A nanobody against a uracil-DNA glycosylase-like domain

The chemical problem at this site was how to cover a greasy surface without stranding the polar groups around it. The target, a uracil-DNA glycosylase-like domain-containing protein from a viral metagenome, presented leucine, isoleucine, valine and phenylalanine side chains alongside amides and glutamates. All structures and binding outcomes described here came from computation, and none was measured.

Target sequence: MSLIYEINNLQTNWKDWFLNYSKEICEIDKKLSEEKPLYNTLSIFPKQEHIFRCFNYFNIKNTKVVIIGQDCYHGKNQANGLCFSVDNEIKNPPSLRNILKELNSDLEIKRTSSDFTDLGQQGILFLNCSLTVLEKSPLSHMEYWYKLTNQVIEKISSDNENIVFVLWGNFAKNKKKYIDTKKHFILEATHPSPLSANRGEFFGCKHFSKINELLL

Starting nanobody: QVQLVESGGGLVQAGDSLRLSCAASGLTFSRYLMGWFRQAPGREREFVASITSGGSTRYGTDSVKGRFAISRDNAKNTMYLQMNSLKPEDTAVYYCAAKSLSRLLGPPDYWGQGTQVTVSS

Co-folded model of the target and the binder:
Amino acid sequence: MSLIYEINNLQTNWKDWFLNYSKEICEIDKKLSEEKPLYNTLSIFPKQEHIFRCFNYFNIKNTKVVIIGQDCYHGKNQANGLCFSVDNEIKNPPSLRNILKELNSDLEIKRTSSDFTDLGQQGILFLNCSLTVLEKSPLSHMEYWYKLTNQVIEKISSDNENIVFVLWGNFAKNKKKYIDTKKHFILEATHPSPLSANRGEFFGCKHFSKINELLL
Amino acid sequence: QVQLVESGGGLVQAGDSLRLSCAASGLTFSRYLMGWFRQAPGREREFVASITSGGSTRYGTDSVKGRFAISRDNAKNTMYLQMNSLKPEDTAVYYCAAKSLSRLLGPPDYWGQGTQVTVSS
């Protein structure tokens, strides 16, 4: 695993920001490398080249929306470097199915694409707070990443104004402490997982049309 | 080709009312988020109000909210801005704008040429 290599391949000014945290990146890389011999039959997700994918679509000051995820999907071929997203040929995980349902209902469209690359190119940062996960082991790398990704949120908040932060569920809502809520818009709802979405406010939250209205 | 044409501007006195219209052609109107913007001399263009295809509204400032009312008639491909209790500070060129619902982000796709509203004291 070589996280510094992947950071040097970034085409945005996130490259320079992450290189200022090269000590922290190297400590994470060391922990992942020490873990790898112990899980020889299990993979780390997403693929190495996708770990920093969400940072490669636009510069920090071009950020328009931040959607905060907790952890990567831990099944084979699911995590693609954008929170909640999977490649189009992959069966939609339950939370993603509910996100697409609300998107289609809210915007009155019929989107079937589960790959959020187009939305990433438009200025949405699909940020997981853990950029890697061990196969079948949810939350396994949270302790490696959370301090760094908290700093990502704080950097975005400090460098910009009028960003829309989308916080679904209690984990994401707790990230408000890294956001200057006087400078930015906060959209909160329950988590899109079937357990939370059917019992809470996720369906009907209309966050996608609100994003369009706030950023019109 | 898409066209947005504003009408209903003019010179009025403070306290008067005025109704702006935006007639749209060359697009499927119900597929667009519609909005009004205004630009006073020497100032940057500012958001006034928007309305979704389903009728949900948003207003730019508290001073506009409560005095202005945006509406749309999808059957007539027309958006309206009812402006009540007009003040000299409302003097500006008012622009109609349309943003496609098929894209989650991005600036308005189309703009009108604008209509002048002048409010004398």
């Amino acid at each position: 695993m070589s996280l510094i290599y992947e950071i040097n391949n970034l085409q945005t000014n996130w490259k320079d920001w992450f290189l200022n945290y090269s000590k922290e990146i190297c400590e994470i890389d060391k922990k992942l490398s020490e873990e790898k011999p112990l899980y020889n039959t299990l993979s780390i997700f997403p693929k190495q080249e996708h770990i920093f994918r969400c940072f490669n679509y636009f510069n920090i000051k071009n950020t328009k929306v931040v959607i905060i995820g907790q952890d990567c999907y831990h099944g084979k071929n699911q995590a693609n470097g954008l929170c909640f997203s999977v490649d189009n040929e992959i069966k939609n995980p339950p939370s993603l199915r509910n996100i697409l349902k609300e998107l289609n209902s809210d915007l009155e469209i019929k989107r079937t694409s589960s790959d959020f690359t187009d939305l990433g190119q438009q200025g949405i940062l699909f940020l997981n707070c853990s950029l890697t996960v061990l196969e079948k082991s949810p939350l396994s790398h949270m302790e490696y990443w959370y301090k760094l990704t908290n700093q990502v949120i704080e950097k975005i908040s400090s460098d910009n104004e009028n960003i829309v932060f989308v916080l679904w569920g209690n984990f994401a809502k707790n990230k408000k402490k890294y956001i200057d809520t006087k400078k930015h818009f906060i959209l909160e709802a329950t988590h899109p997982s079937p357990l939370s979405a059917n019992r809470g406010e996720f369906f009907g939250c209309k966050h996608f049309s609100k994003i369009n209205e706030l950023l019109l | 080709q898409v066209q947005l044409v504003e009408s209903g501007g003019g010179l009025v006195q403070a306290g008067d009312s005025l109704r702006l219209s935006c007639a749209a052609s060359g697009l499927t109107f119900s597929r667009y988020l519609m909005g009004w913007f205004r630009q006073a001399p020497g100032r940057e263009r500012e958001f006034v109000a928007s309305i979704t295809s389903g009728g949900s509204t948003r207003y730019g400032t508290d001073s506009v909210k409560g005095r202005f009312a945006i509406s749309r008639d999808n059957a007539k491909n027309t958006m309206y801005l009812q402006m009540n209790s007009l003040k000299p500070e409302d003097t500006a060129v008012y622009y109609c704008a349309a943003k496609s619902l098929s894209r989650l982000l991005g600036p308005p796709d189309y703009w009108g040429q604008g209509t002048q509203v002048t409010v004398s004291s």

Nanobody residues are numbered sequentially along the chain. At the start, its CDR3 residues Leu104 and Leu105 lay against a patch formed by target Val65, Leu119, Gln122, Ile124, Phe208 and Ile211. Nanobody Leu33, Phe37, Phe47, Lys99 and Pro108 gathered around the target's last residue, Leu216. Each mutant was made from, and compared with, the best design so far, called the baseline. All mutations were in the nanobody.

1. R58W/L104V scored below the baseline. The model could not place it reliably. Arg58 in CDR2 had hydrogen-bonded to the backbone of target Glu213, and Leu104 had reached target Leu119, Ile124, Phe208 and Ile211. Losing arginine's flexible donor group or shortening the leucine could have been responsible.

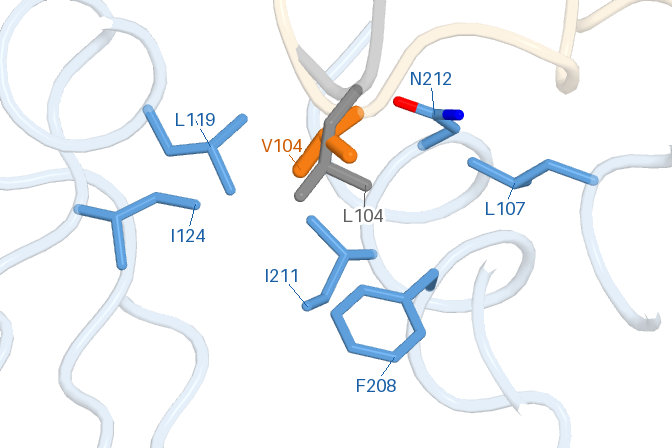
L104V beside target Leu119, Ile124, Phe208 and Ile211, with the old side chain gray, the new one orange and target residues blue. Dashes in these pictures mark polar contacts in a single prediction; only those that persist from model to model count as bonds in the text.

2. L101F was predicted to boost binding greatly. In CDR3, Leu101 had only grazed target Leu107 and Ile109, whereas phenylalanine lay against target Glu108. Nanobody Arg31 also gained a salt bridge to that glutamate, although Leu104 lost touch with target Ile124. The broad ring probably covered this loop better. The mutant became the baseline.

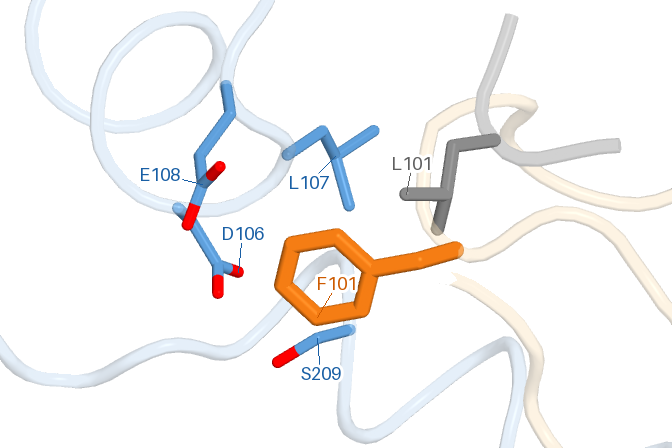
L101F with target Asp106, Leu107, Glu108 and Ser209.

3. S50V/S102W scored far below the baseline. It yielded no dependable binding geometry. Ser50 in CDR2 had brushed target Glu213 and Leu216, and Ser102 in CDR3 had brushed target Leu107 and Ile109. One or both sites may have lacked room for a larger, nonpolar group.

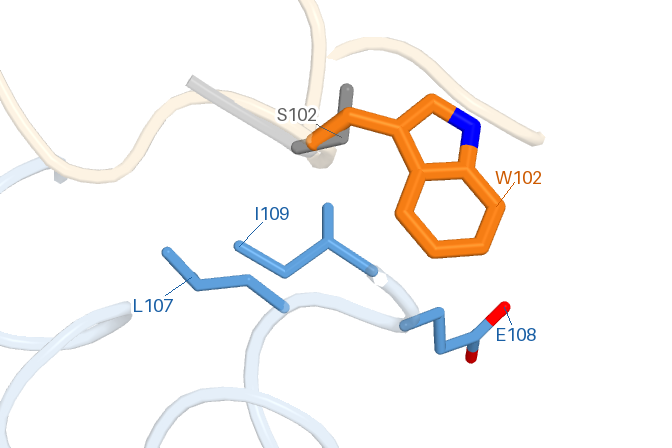
S102W, superimposed on the baseline's pose, with target Leu107, Glu108 and Ile109.

4. L33I/L104I was computed to be strongly unfavorable. In CDR1, Ile33 kept target Asn212 and Leu216 but lost Glu213. Ile104 gave up target Ile211 and picked up target Leu103 and Leu107, while framework Phe37 lost target Leu216. Isoleucine is as greasy as leucine but branches nearer the backbone, so shape probably mattered at one or both positions.

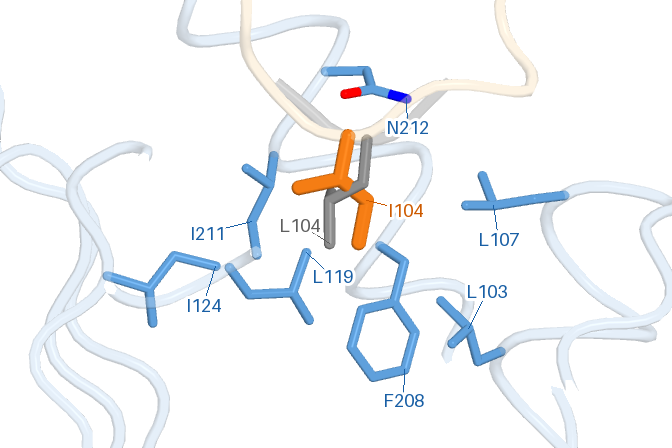
L104I among target Leu103, Leu107, Leu119, Phe208 and Ile211.

5. S30R/G54S gave a predicted gain. Ser30 in CDR1 had made no lasting contact, but arginine formed a salt bridge with target Glu108. Position 54 in CDR2 stayed clear of the target before and after. The new charge pair was the likelier cause, though it was not tested alone. Both mutations were carried forward.

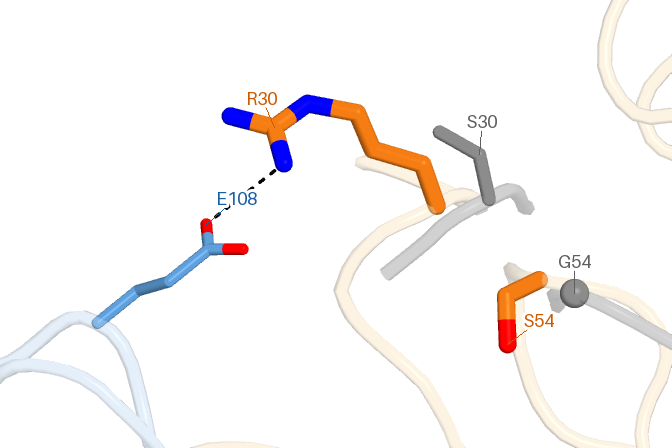
S30R/G54S with target Glu108.

6. L33K was far less likely to bind, by the model. No credible docked arrangement emerged. Leu33 had rested against target Glu213 and Leu216. Although a glutamate was close, this position apparently needed nonpolar packing, and a charged amine would have been costly to bury beside the target's leucine.

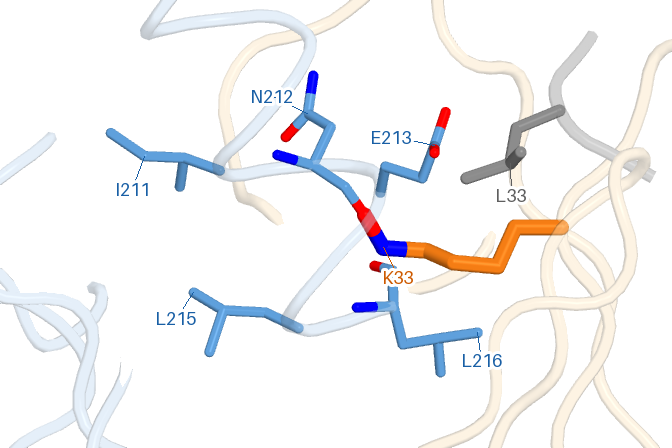
L33K with target Asn212, Glu213, Leu215 and Leu216.

7. R58G/S100V left predicted binding essentially unchanged. Glycine surrendered the hydrogen bonds from Arg58 to the backbone of target Glu213, Leu214 and Leu216, and Val100 in CDR3 lost serine's faint contact with target Asn212. The contacts did not explain this tolerance. Either Arg58 contributed less than it appeared to, or the valine compensated. Neither mutation was kept.

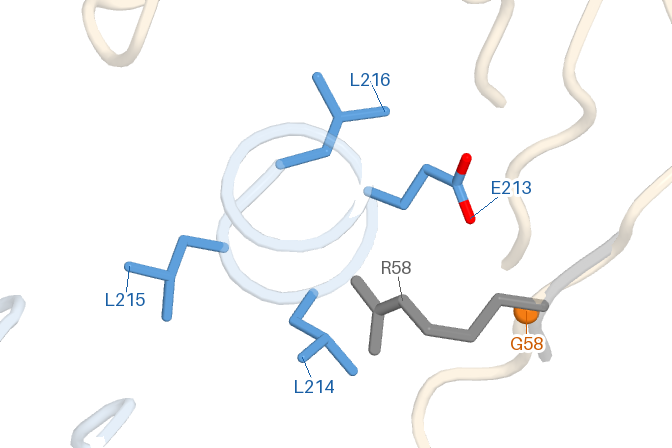
R58G with target Glu213, Leu214, Leu215 and Leu216.

8. R30S/S56T produced a large predicted loss. Restoring Ser30 removed its predecessor's salt bridge to target Glu108. In CDR2, Thr56 lost serine's light touch on target Glu213, and Arg58 no longer bonded to the backbone of target Leu216. Together with mutant 5, this pointed to a useful role for Arg30, although both comparisons included a second mutation.

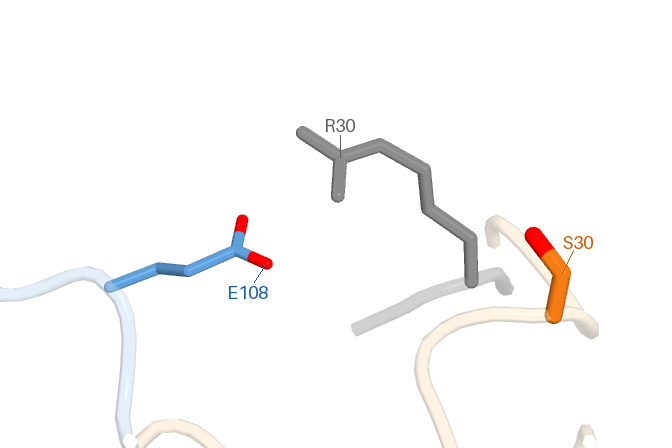
R30S with target Glu108.

9. L33G/L104F was predicted to diminish binding sharply. Its position on the target was uncertain. Glycine removed the side chain that had met target Glu213 and Leu216, while phenylalanine put a rigid ring where leucine had fitted among target Leu119, Ile124, Phe208 and Ile211. A cavity, crowding or both could have followed.

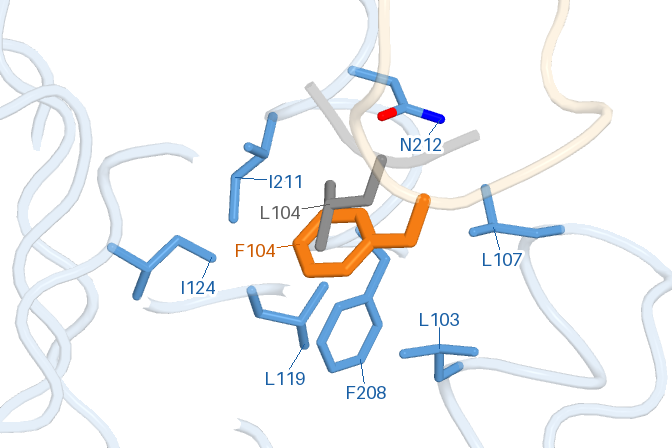
L104F among target Leu119, Ile124, Phe208 and Ile211.

10. T52S/S100D scored above the baseline. Thr52 in CDR2 had packed against target Glu213, which the smaller serine only skimmed. Asp100 made no persistent contact, where serine had just reached target Asn212. The contacts did not account for the gain, which may have involved loop conformation. The pair entered the baseline.

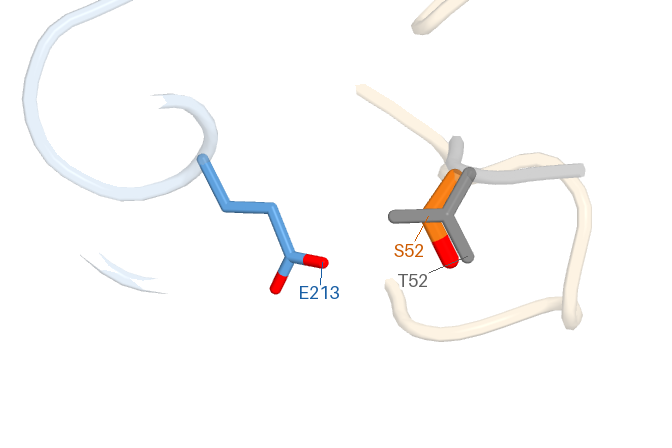
T52S with target Glu213.

11. L104P/L105A was computed to be highly unfavorable. Pro104 still met target Leu119 and Phe208, and Ala105 still met target Gln122 and Ile124, but both lost target Ile211. Nanobody Phe101 also left target Glu108. New hydrogen bonds to target Asn212 and Gln122 apparently could not make up for the thinner nonpolar packing.

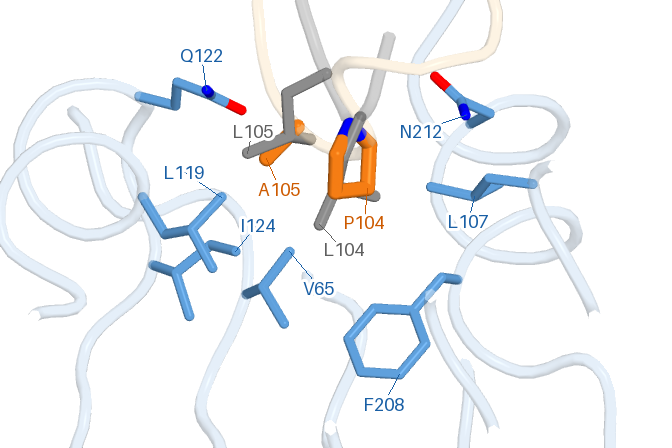
L104P/L105A with target Leu119, Gln122, Ile124, Phe208 and Asn212.

12. L104K brought a severe predicted loss. The model found no convincing complex. Leu104 had been surrounded by target Leu119, Phe208 and Ile211, none of which could pair with a charge. As the only mutation, lysine showed that this position mattered, probably because it needed a well-fitting hydrocarbon.

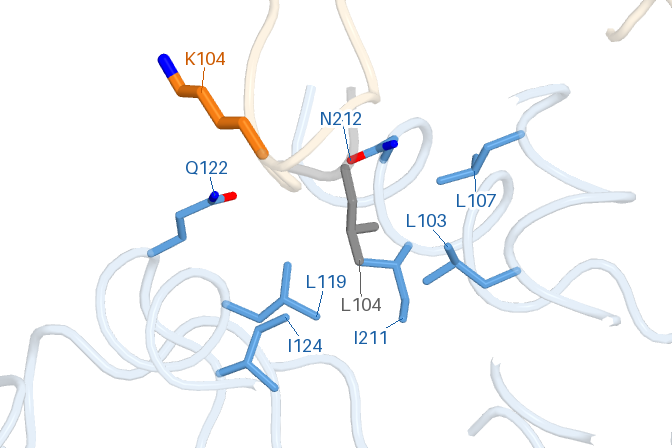
L104K with target Leu107, Leu119, Ile124 and Ile211.

13. F101R/S102G scored about level with the baseline. Like phenylalanine, Arg101 lay against target Leu107 and Glu108 and kept a backbone hydrogen bond to target Asn212. It added salt bridges to target Asp106 and Glu108, while Gly102 remained as peripheral as serine. The charge pairs may merely have offset the lost ring and the cost of shedding water. The baseline was retained.

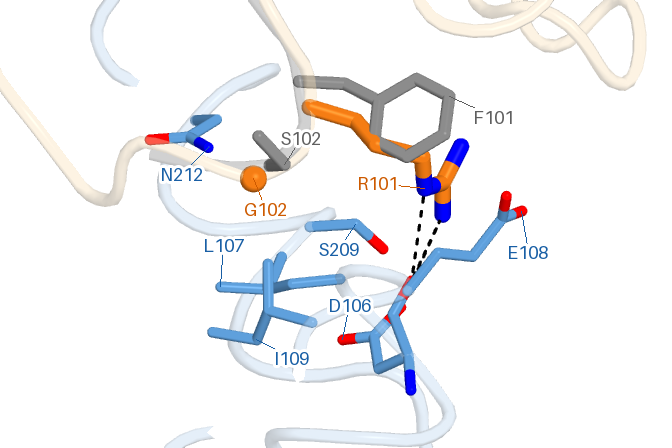
F101R/S102G with target Asp106, Leu107, Glu108 and Asn212.

14. L104S scored far below the baseline. Again the model settled on no trustworthy placement. Serine was too short and polar to replace leucine against target Leu119, Phe208 and Ile211. Since it was uncharged, the result suggested that the missing nonpolar bulk was itself costly.

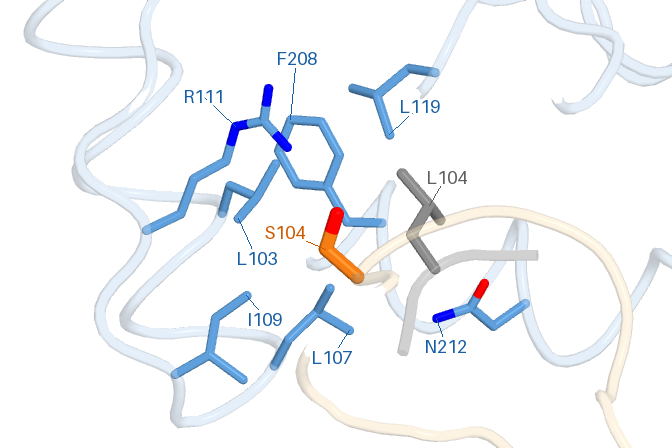
L104S with target Leu107, Leu119 and Phe208.

15. G35Y/G106N was much less likely to bind, according to the model. Glycine at CDR1 position 35 had skirted target Leu216, and tyrosine made only glancing contacts there and with target Asn212 and Leu215. Asn106 in CDR3, like glycine, hardly reached target Gln122. Meanwhile, nanobody Leu33, Phe37 and Arg58 all lost contacts with target Leu216, suggesting that added bulk had dislodged it.

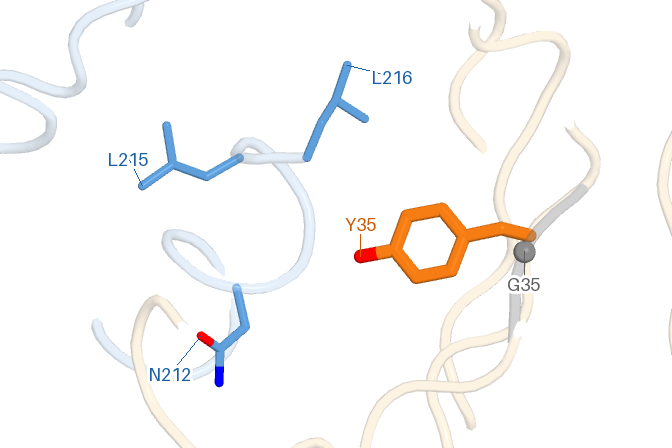
G35Y with target Asn212, Leu215 and Leu216.

16. F101V/L105W was predicted to weaken binding substantially. Val101 kept its backbone bond to target Asn212 but no longer covered target Leu107 and Glu108. Trp105 traded target Ile124 and Ile211 for Leu215, and nanobody Leu104 also lost target Ile211. Valine seemed too short and tryptophan too large, though their effects were not separated.

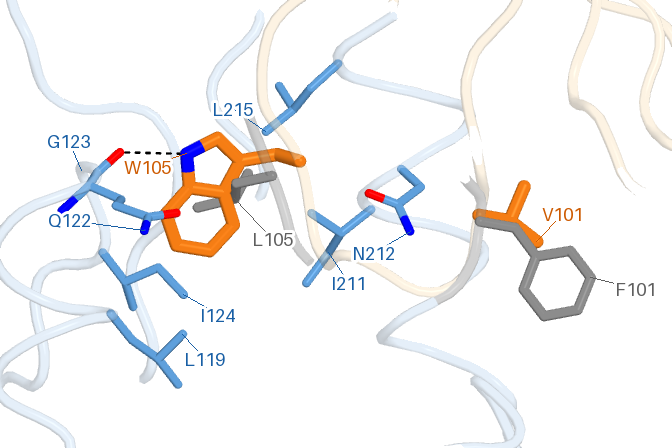
F101V/L105W with target Gln122, Ile124, Ile211, Asn212 and Leu215.

17. F101Y gave a predicted loss. Tyrosine abandoned target Leu107 and Glu108 and the backbone bond to target Asn212, instead lying against target Ser209 and Glu213 and hydrogen-bonding to the latter. Its hydroxyl probably drew the ring away from a more productive position.

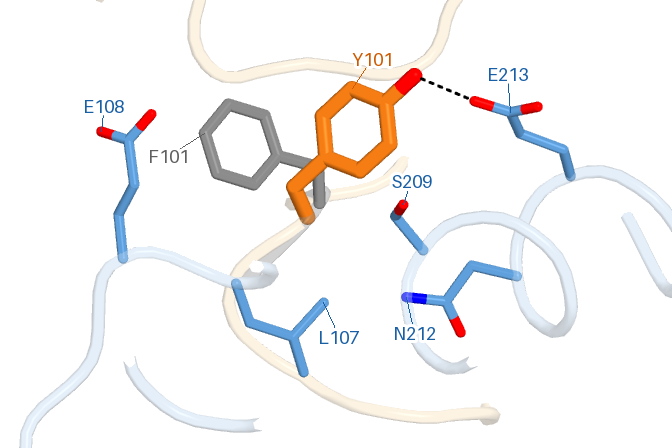
F101Y with target Leu107, Glu108, Ser209, Asn212 and Glu213.

The best design overall was mutant 10, which carried S30R/T52S/G54S/S100D/L101F. It scored far above the starting nanobody, and its interface was modelled with confidence.

Final nanobody: QVQLVESGGGLVQAGDSLRLSCAASGLTFRRYLMGWFRQAPGREREFVASISSSGSTRYGTDSVKGRFAISRDNAKNTMYLQMNSLKPEDTAVYYCAAKDFSRLLGPPDYWGQGTQVTVSS

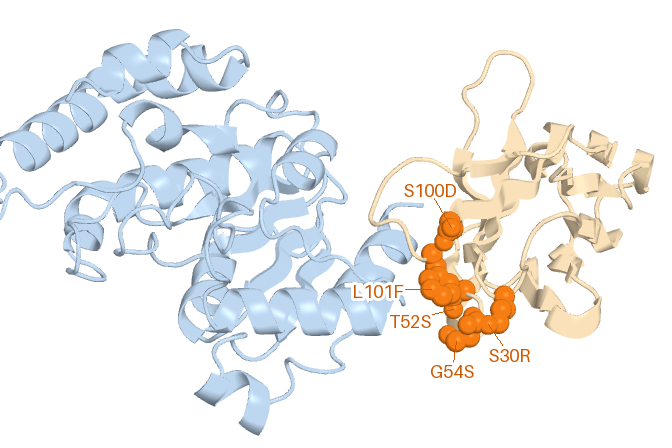
The final complex, with the target pale blue, the nanobody pale orange and side chains that differ from the start shown as orange spheres.

The predictions favored a close-fitting nonpolar core. Nanobody Leu104 covered target Leu119, Phe208 and Ile211, with Leu105 beside it on target Gln122, Ile124 and Ile211. Every mutant that replaced either leucine scored lower, although only lysine and serine at position 104 were tested alone. Nanobody Leu33, supported by Phe37, Phe47 and Lys99, held target Leu216, and the backbone at nanobody positions 101, 103 and 105 bonded to target Asn212.

At the edge, the model favored a side chain at position 101 that reached target Leu107 and Glu108: phenylalanine, or arginine when paired with Gly102. The best design also set Arg30 and Arg31 against target Glu108, whereas the bonds from Arg58 appeared less essential. The predictions argued against lysine at nanobody positions 33 and 104, serine at 104 and tyrosine at 101. More tentatively, they discouraged reshaping the core leucines or adding bulk at positions 35, 50, 102 and 106.